Q: The target is the type IV secretion protein Rhs from Bacteroides, possibly just one domain of it: MKTLKNLFSIFCFLLATNIAFTSCSSKEEVEEISDYATQVQGVYTGKLYVDNTVIEDPYYITIARISSTVVTVAAEFYDDGMENYNVEYSNGQYYLRSDTSSGITITINGKNITINFLNNAGTMTSFYGKKD

The starting binder is a nanobody, numbered sequentially along its chain: QVKLEESGGGLVQAGGSLRLSCAASGRTSSIYIMGWFRQTPGKERELVAAIRWSSGSTHYADSVKGRFTISRDNAKSTVYLQMNSLKPEDTAVYYCAALDLRSPTWYWGPGTQVTVSS

Modelled complex:
């Protein structure tokens, strides 16, 4: 009786972990586990540079979630005020990638964000900020 | 909080036009961007058009450029989407959205259905 119950419990546990993983790991849990956008969303405060010269301090950018892997980055340096990005995670860092080749690099490590791009004059613009 | 209410959705023949409206209420003084997203079943929301609140500068998805026009009335805290030359692939739920620069979240309306029949 106890041996059969123990075997049944082990089999139910293994089947339940497989079935429960499928059932308990619903798309909601999978979305939460893979919800990169929530991890990077926030207001970031830092300094804006052109060719290593601070041109604005403090400077603010906002990252707002659209979906689990898509965010808006809002900042005054965008002509339209914002751009949307896919959020990827690799080697302990988040990368924000555009479907269009914008020439902008956005990486997030913990609370720290780095943004680099060539402005219209062909000079390097950089933002180094920290999530508030 | 910002509250958004859309209107103007419906059924229209291909080649026709619709005008969507979205009124914002609540804490509207800090709105940075307002715009429209759309979503079809089984797909993620996609940006359709956005307008930078202070300047009126506009942003459009490539699929709607030349056909859709976003505009604003700052006094009424309202954004409009004029949709012309509608195609069946424009069929979606259209969501009004607002972004506050100092808040890391989009505010979403409940959505309005647009259906373009061939």
């Amino acid at each position: 009786m106890k041996t059969l119950k123990n075997l049944f419990s082990i089999f139910c546990f293994l089947l339940a972990t497989n079935i429960a993983f499928t059932s308990c790991s619903s798309k909601e849990e999978v979305e939460e586990i893979s919800d990169y956008a929530t991890q990077v969303q926030g207001v970031y405060t830092g300094k804006l540079y052109v060719d290593n010269t601070v041109i604005e301090d403090p400077y603010y950018i906002t990252i707002a979630r659209i979906s689990s892997t898509v965010v808006t980055v809002a900042a005054e340096f965008y002509d339209d005020g914002m751009e949307n990005y896919n959020v990827e995670y690799s080697n302990g860092q988040y990368y924000l990638r555009s479907d269009t080749s914008s020439g902008i690099t956005i990486t997030i490590n913990g609370k720290n964000i780095t943004i680099n791009f060539l402005n219209n004059a062909g000079t390097m613009t950089s933002f180094y900020g920290k999530k508030d | 909080q910002v509250k958004l209410e859309e209107s103007g959705g419906g059924l229209v023949q291909a080649g026709g036009s619709l005008r969507l409206s979205c009124a914002a209420s609540g804490r509207t003084s800090s709105i940075y961007i307002m715009g429209w997203f759309r979503q079809t079943p089984g797909k993620e929301r996609e940006l359709v058009a956005a307008i930078r609140w202070s300047s009126g500068s506009t942003h459009y998805a490539d699929s709607v450029k030349g056909r859709f026009t976003i505009s604003r009335d700052n006094a009424k805290s309202t954004v409009y989407l004029q949709m012309n030359s509608l195609k069946p692939e424009d069929t979606a739920v259209y969501y009004c959205a607002a972004l506050d620069l100092r808040s890391p979240t989009w505010y979403w309306g409940p959505g309005t259905q647009v259906t373009v029949s061939s």

Where does it sit?

A: It covers target strands carrying Gly42, Val43, Thr62 to Ser67, Thr72, Ala74 and Met82, along with Gln41 and an acidic loop containing Glu76, Asp79 and Asp80. CDR3 lies on the strands, and CDR2 faces the loop. All structures and binding effects here are model predictions, so experiments might show something different.

Q: With that design as the baseline, what does Trp106Gln do? This CDR3 tryptophan packs against the target's Ala64 and Thr72 and hydrogen-bonds to the threonine.

A: Predicted affinity decreases sharply, and no reliable pose emerges. Glutamine can hydrogen-bond, but probably cannot replace the broad indole surface.

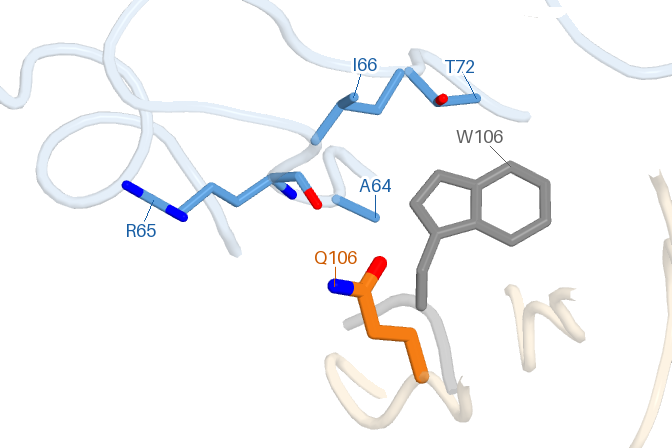
Trp106Gln overlaid on the baseline pose near Ala64, Arg65, Ile66 and Thr72, with the old side chain gray, the new one orange and target residues blue. These views use one predicted model apiece and draw its polar contacts as dashes; the text follows the consensus of the predictions, so the two can differ.

Q: And Pro104Ile? This CDR3 proline rests on the target's Gly42 and Val43, and its backbone hydrogen-bonds to Gln41.

A: The modelled interface deteriorates badly, leaving the binder's placement uncertain. Branched isoleucine may be too bulky this close to the strand.

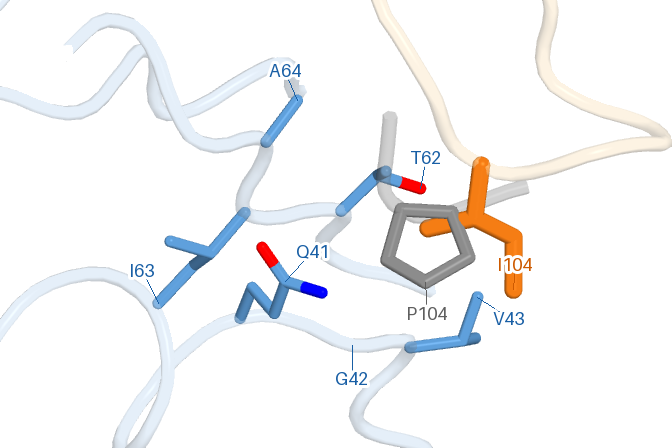
Pro104Ile beside target residues Gln41 to Val43 and Thr62 to Ala64.

Q: What about Ser55Asp in CDR2, where the serine has no lasting contact with the target?

A: Computed binding goes up, and this mutant becomes the baseline. The aspartate makes no lasting contact either, though the binder's Arg52 and Ser57 now pack against the target's Asp80. Any effect is probably indirect, perhaps through the shape of CDR2.

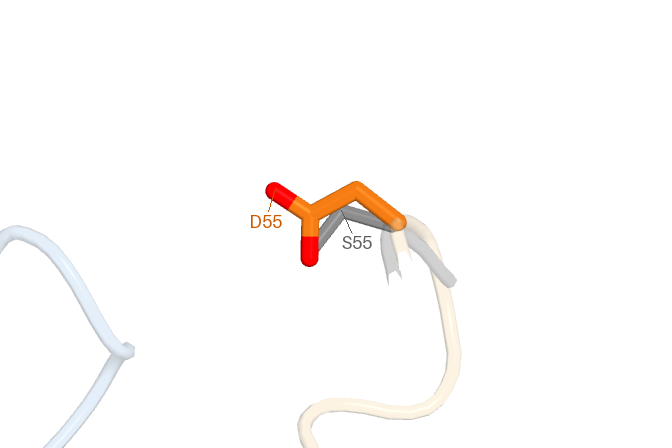
Ser55Asp, with no target residue near enough to draw.

Q: Arg52 in CDR2 forms a salt bridge with the target's Glu76, hydrogen-bonds to the Asp79 backbone and lies against Asp80 and Gly81. How does Arg52His fare?

A: It is expected to reduce affinity. Histidine keeps the packing but loses the polar links, and the binder's Trp106 slips off Ala64. Being shorter and mostly neutral, it likely suits the acidic loop less well.

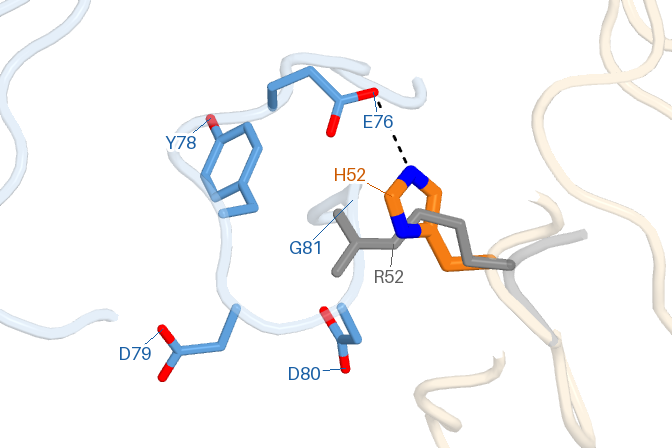
Arg52His by the target's Glu76 and Tyr78 to Gly81.

Q: Ser57, also in CDR2, sits against the target's Asp80. What happens with Ser57Asp?

A: The mutation is predicted to impair binding. The new aspartate only grazes the target's Asp79 and Asp80, plausibly because like charges repel.

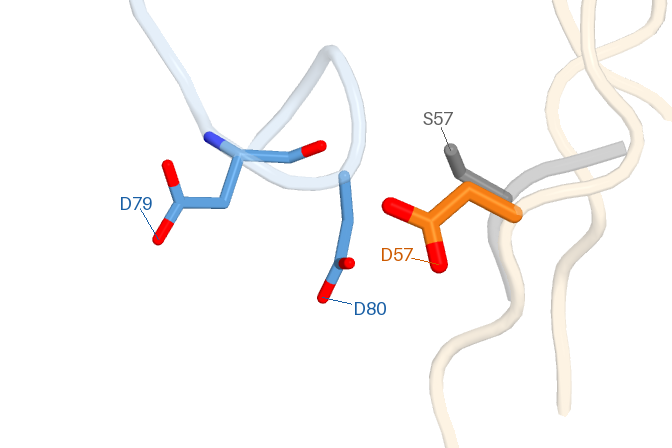
Ser57Asp next to the target's Asp79 and Asp80.

Q: What of Leu101Phe in CDR3? The leucine touches the target's Ala74, and its backbone hydrogen-bonds to Thr62.

A: Predicted affinity is essentially unchanged, so leucine stays. Phenylalanine merely brushes Val43 and Thr62, while the binder's Tyr32 gains a hydrogen bond to Glu76. The losses and gain may cancel.

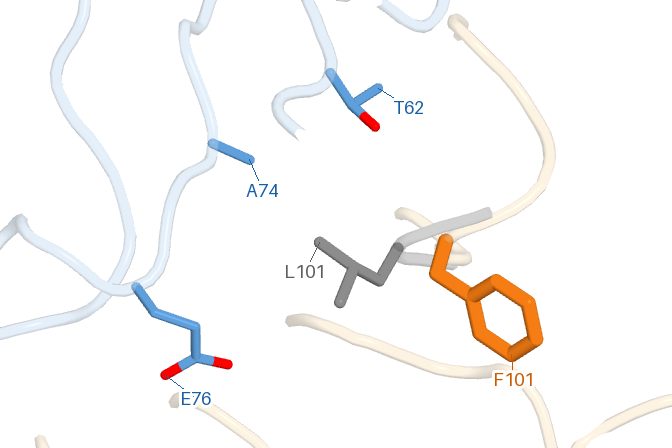
Leu101Phe with the target's Thr62, Ala74 and Glu76.

Q: How about Pro104Leu, replacing the proline that meets the target's Gln41, Gly42 and Val43?

A: Computed binding goes down steeply, with no dependable pose. Leucine branches farther out than isoleucine yet fares similarly, suggesting that size is the obstacle.

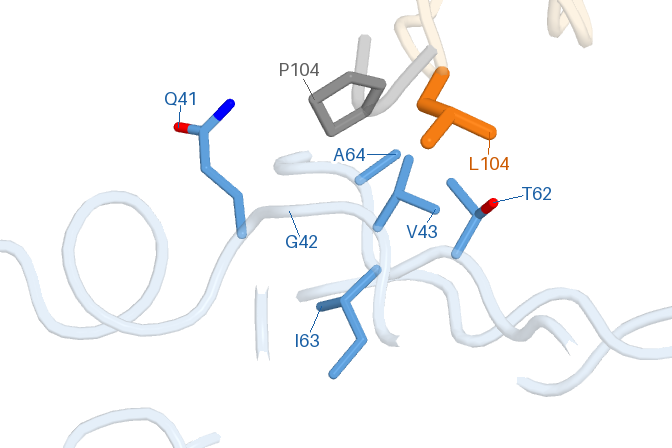
Pro104Leu superimposed on the baseline pose, near the target's Gln41 to Val43 and Thr62 to Ala64.

Q: In the current baseline, Trp106 touches the target's Met82 as well as Ala64 and Thr72. What does Trp106Asn do?

A: It is expected to reduce affinity greatly, and the binder finds no convincing position. As with glutamine, a small amide seems unable to cover this largely nonpolar patch.

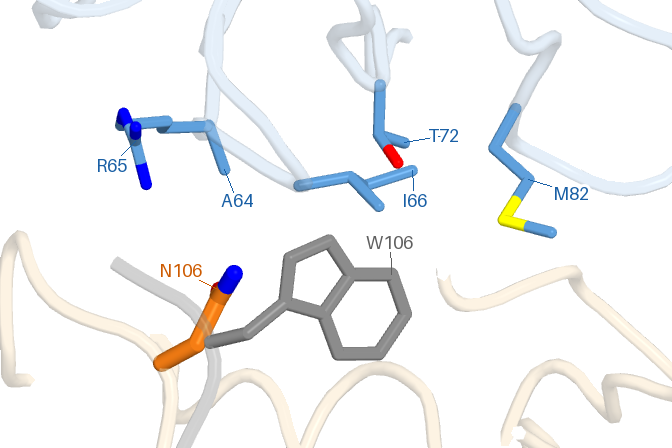
Trp106Asn placed on the baseline pose by the target's Ala64, Arg65, Ile66, Thr72 and Met82.

Q: Ser103 in CDR3 only skims the target's Val43 and Thr62. And Ser103Met?

A: Computed binding holds about level, and serine is kept. Methionine skims the same residues, so its extra length apparently finds nothing to fill.

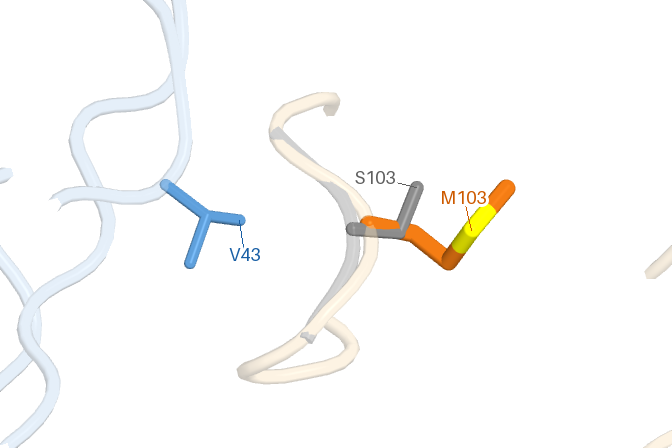
Ser103Met near the target's Val43.

Q: Ile33 in CDR1 packs against the target's Gly81 and Met82. What follows from Ile33Arg?

A: A large decrease in predicted affinity, without a trustworthy pose. Despite the acidic loop nearby, this spot probably needs compact hydrophobic packing that a long, charged side chain cannot supply.

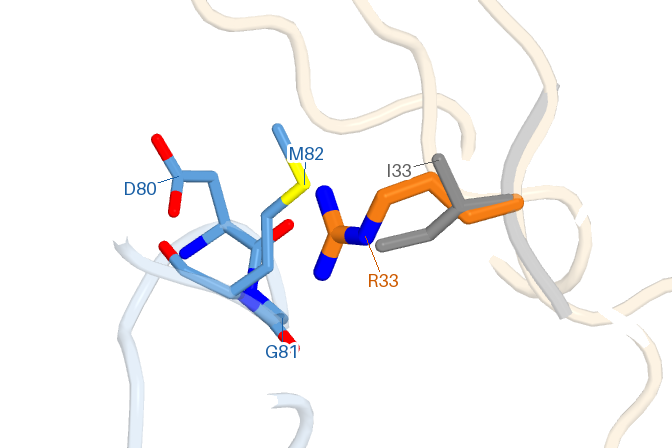
Ile33Arg overlaid on the baseline pose beside the target's Asp80, Gly81 and Met82.

Q: What about Asp100Glu in CDR3, where the aspartate makes only glancing contact with the target's Thr62?

A: The modelled interface improves, and the mutation joins Ser55Asp in the baseline. Glutamate has no persistent target contact, but the binder's Tyr32 now hydrogen-bonds to Glu76 and its Leu99 packs against Ala64. CDR3 may settle differently, though the contacts don't show why.

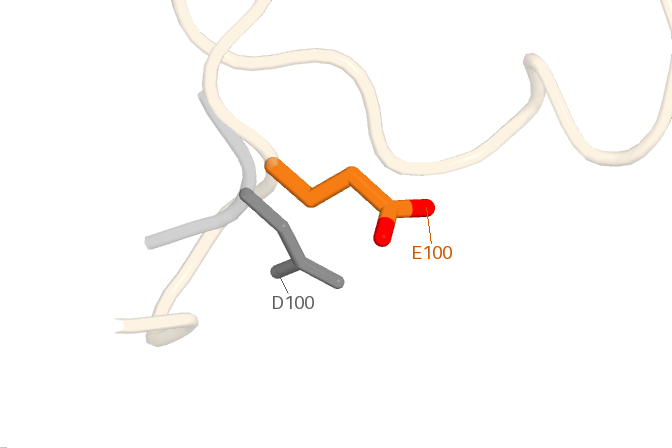
Asp100Glu, with no target residue within drawing distance.

Q: With CDR3's Leu99 now against the target's Ala64, how does Leu99Tyr fare?

A: It is predicted to impair binding severely, and the pose becomes unreliable. The larger, polar-tipped ring may not fit between CDR3 and the strand.

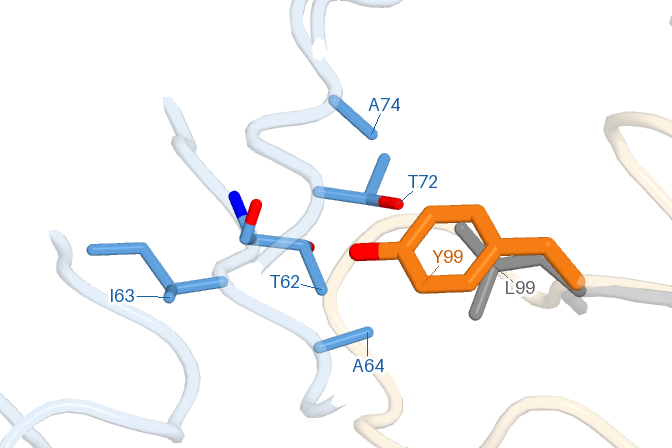
Leu99Tyr set on the baseline pose near the target's Thr62, Ile63, Ala64, Thr72 and Ala74.

Q: And Arg52Phe? The arginine still pairs with the target's Glu76 and contacts Asp79, Asp80 and Gly81.

A: Computed binding goes down a long way. Phenylalanine touches only Gly81, and the binder's Tyr32 loses its hold on Glu76 and Gly81. Together with histidine, this suggests that the loop needs arginine's charge and reach.

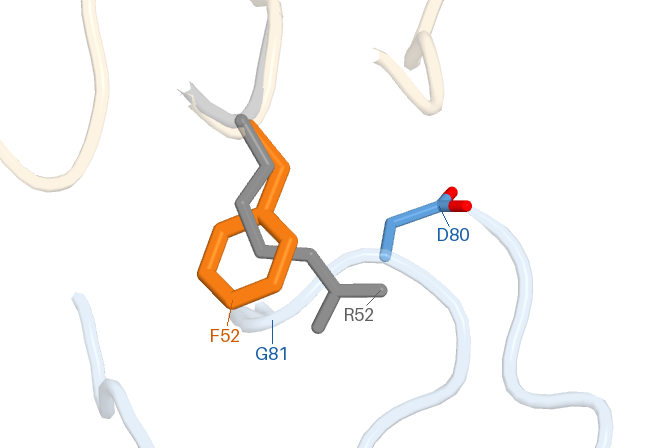
Arg52Phe by the target's Asp80 and Gly81, with the baseline binder laid onto the mutant's pose.

Q: Tyr32 in CDR1 lies against the target's Ala74, Glu76 and Gly81, hydrogen-bonding to Glu76 and the Gly81 backbone. What does Tyr32Lys do?

A: The modelled interface deteriorates markedly. Lysine forms a salt bridge with Glu76 but gives up the other contacts. A charge pair apparently cannot make up for the ring's packing and the backbone bond.

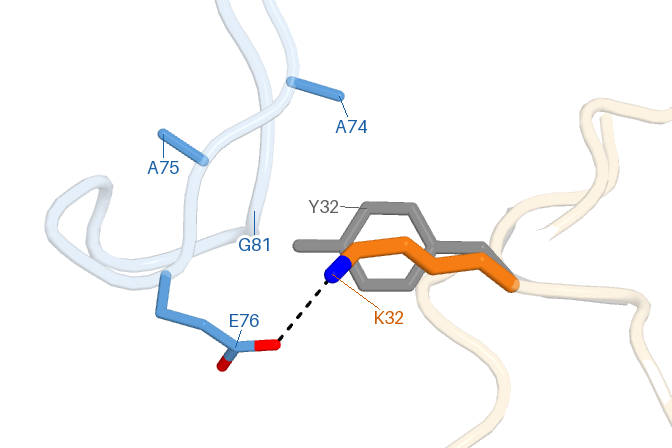
Tyr32Lys among the target's Ala74, Ala75, Glu76 and Gly81.

Q: What about Trp106Phe, where the indole covers the target's Ala64, Thr72 and Met82 and hydrogen-bonds to Thr72?

A: Predicted affinity decreases, though less than with the amides. Phenylalanine packs against Ala64, Arg65, Ile66 and Thr72, but misses Met82 and the hydrogen bond, and the binder's Ser57 leaves Asp80. An aromatic ring seems to do part of the job, with tryptophan's size and NH doing the rest.

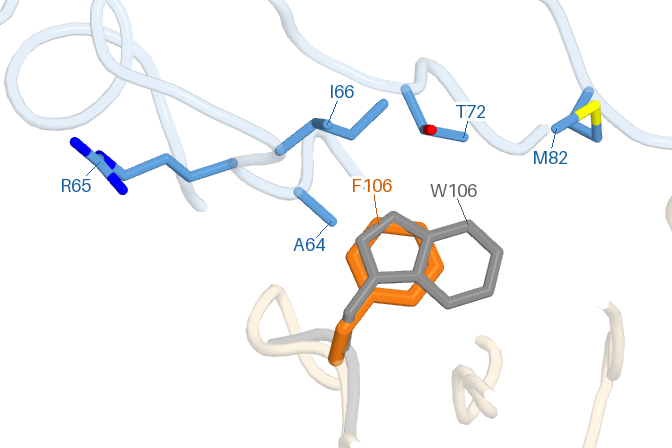
Trp106Phe against the target's Ala64, Arg65, Ile66, Thr72 and Met82.

Q: Pro104 now rests on the target's Gly42, with its backbone still bonded to Gln41. How does Pro104Ala fare?

A: It is expected to enhance affinity and is carried forward. Alanine preserves those contacts, and the binder's Leu101 gains packing against Thr62. Meanwhile, the binder's Glu44, Leu99 and Arg102 lose contact with Ser67, Ala64 and Tyr60, respectively. Given the isoleucine and leucine results, a small side chain probably fits best here, and the proline ring appears dispensable.

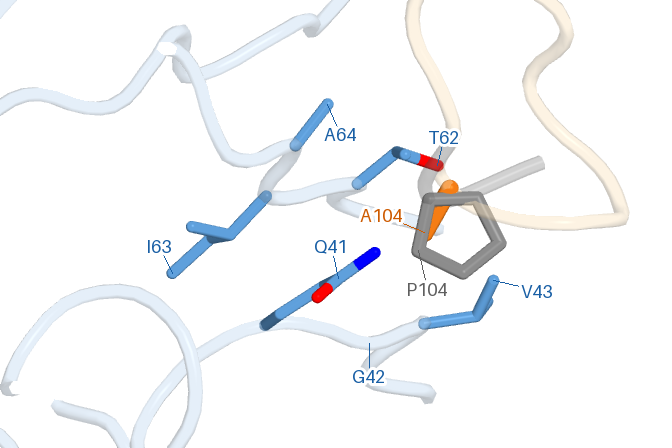
Pro104Ala beside the target's Gln41 to Val43 and Thr62 to Ala64.

Q: Which design is best overall?

A: Ser55Asp/Asp100Glu/Pro104Ala, which has a confidently modelled interface and far higher predicted affinity than the starting nanobody: QVKLEESGGGLVQAGGSLRLSCAASGRTSSIYIMGWFRQTPGKERELVAAIRWSDGSTHYADSVKGRFTISRDNAKSTVYLQMNSLKPEDTAVYYCAALELRSATWYWGPGTQVTVSS

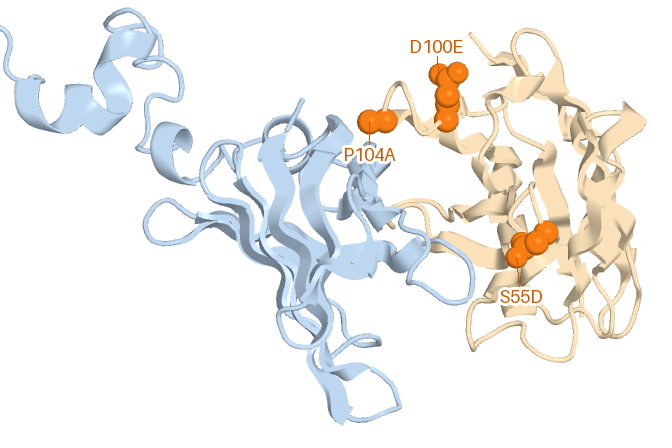
The final complex, with the target pale blue, the binder pale orange and the side chains that differ from the start as orange spheres.

Q: What does this target want from a binder?

A: The predictions favor tryptophan at binder position 106, covering Ala64, Thr72 and Met82, and a small residue at 104, close to Gln41 and Gly42. At the acidic loop they favor arginine at 52 and tyrosine at 32, both engaging Glu76 and the nearby backbone, with isoleucine at 33 against Met82. The binder's Phe37, Leu47 and His59 also contact the target but are untested.

Aspartate at 55 and glutamate at 100 seem to help indirectly, while 101 and 103 tolerate the larger residues tried without benefit. The predictions argue against bulk at 104, tyrosine at 99, an acid at 57 facing Asp80, and trading the packing at 32, 33 or 106 for charged or amide side chains.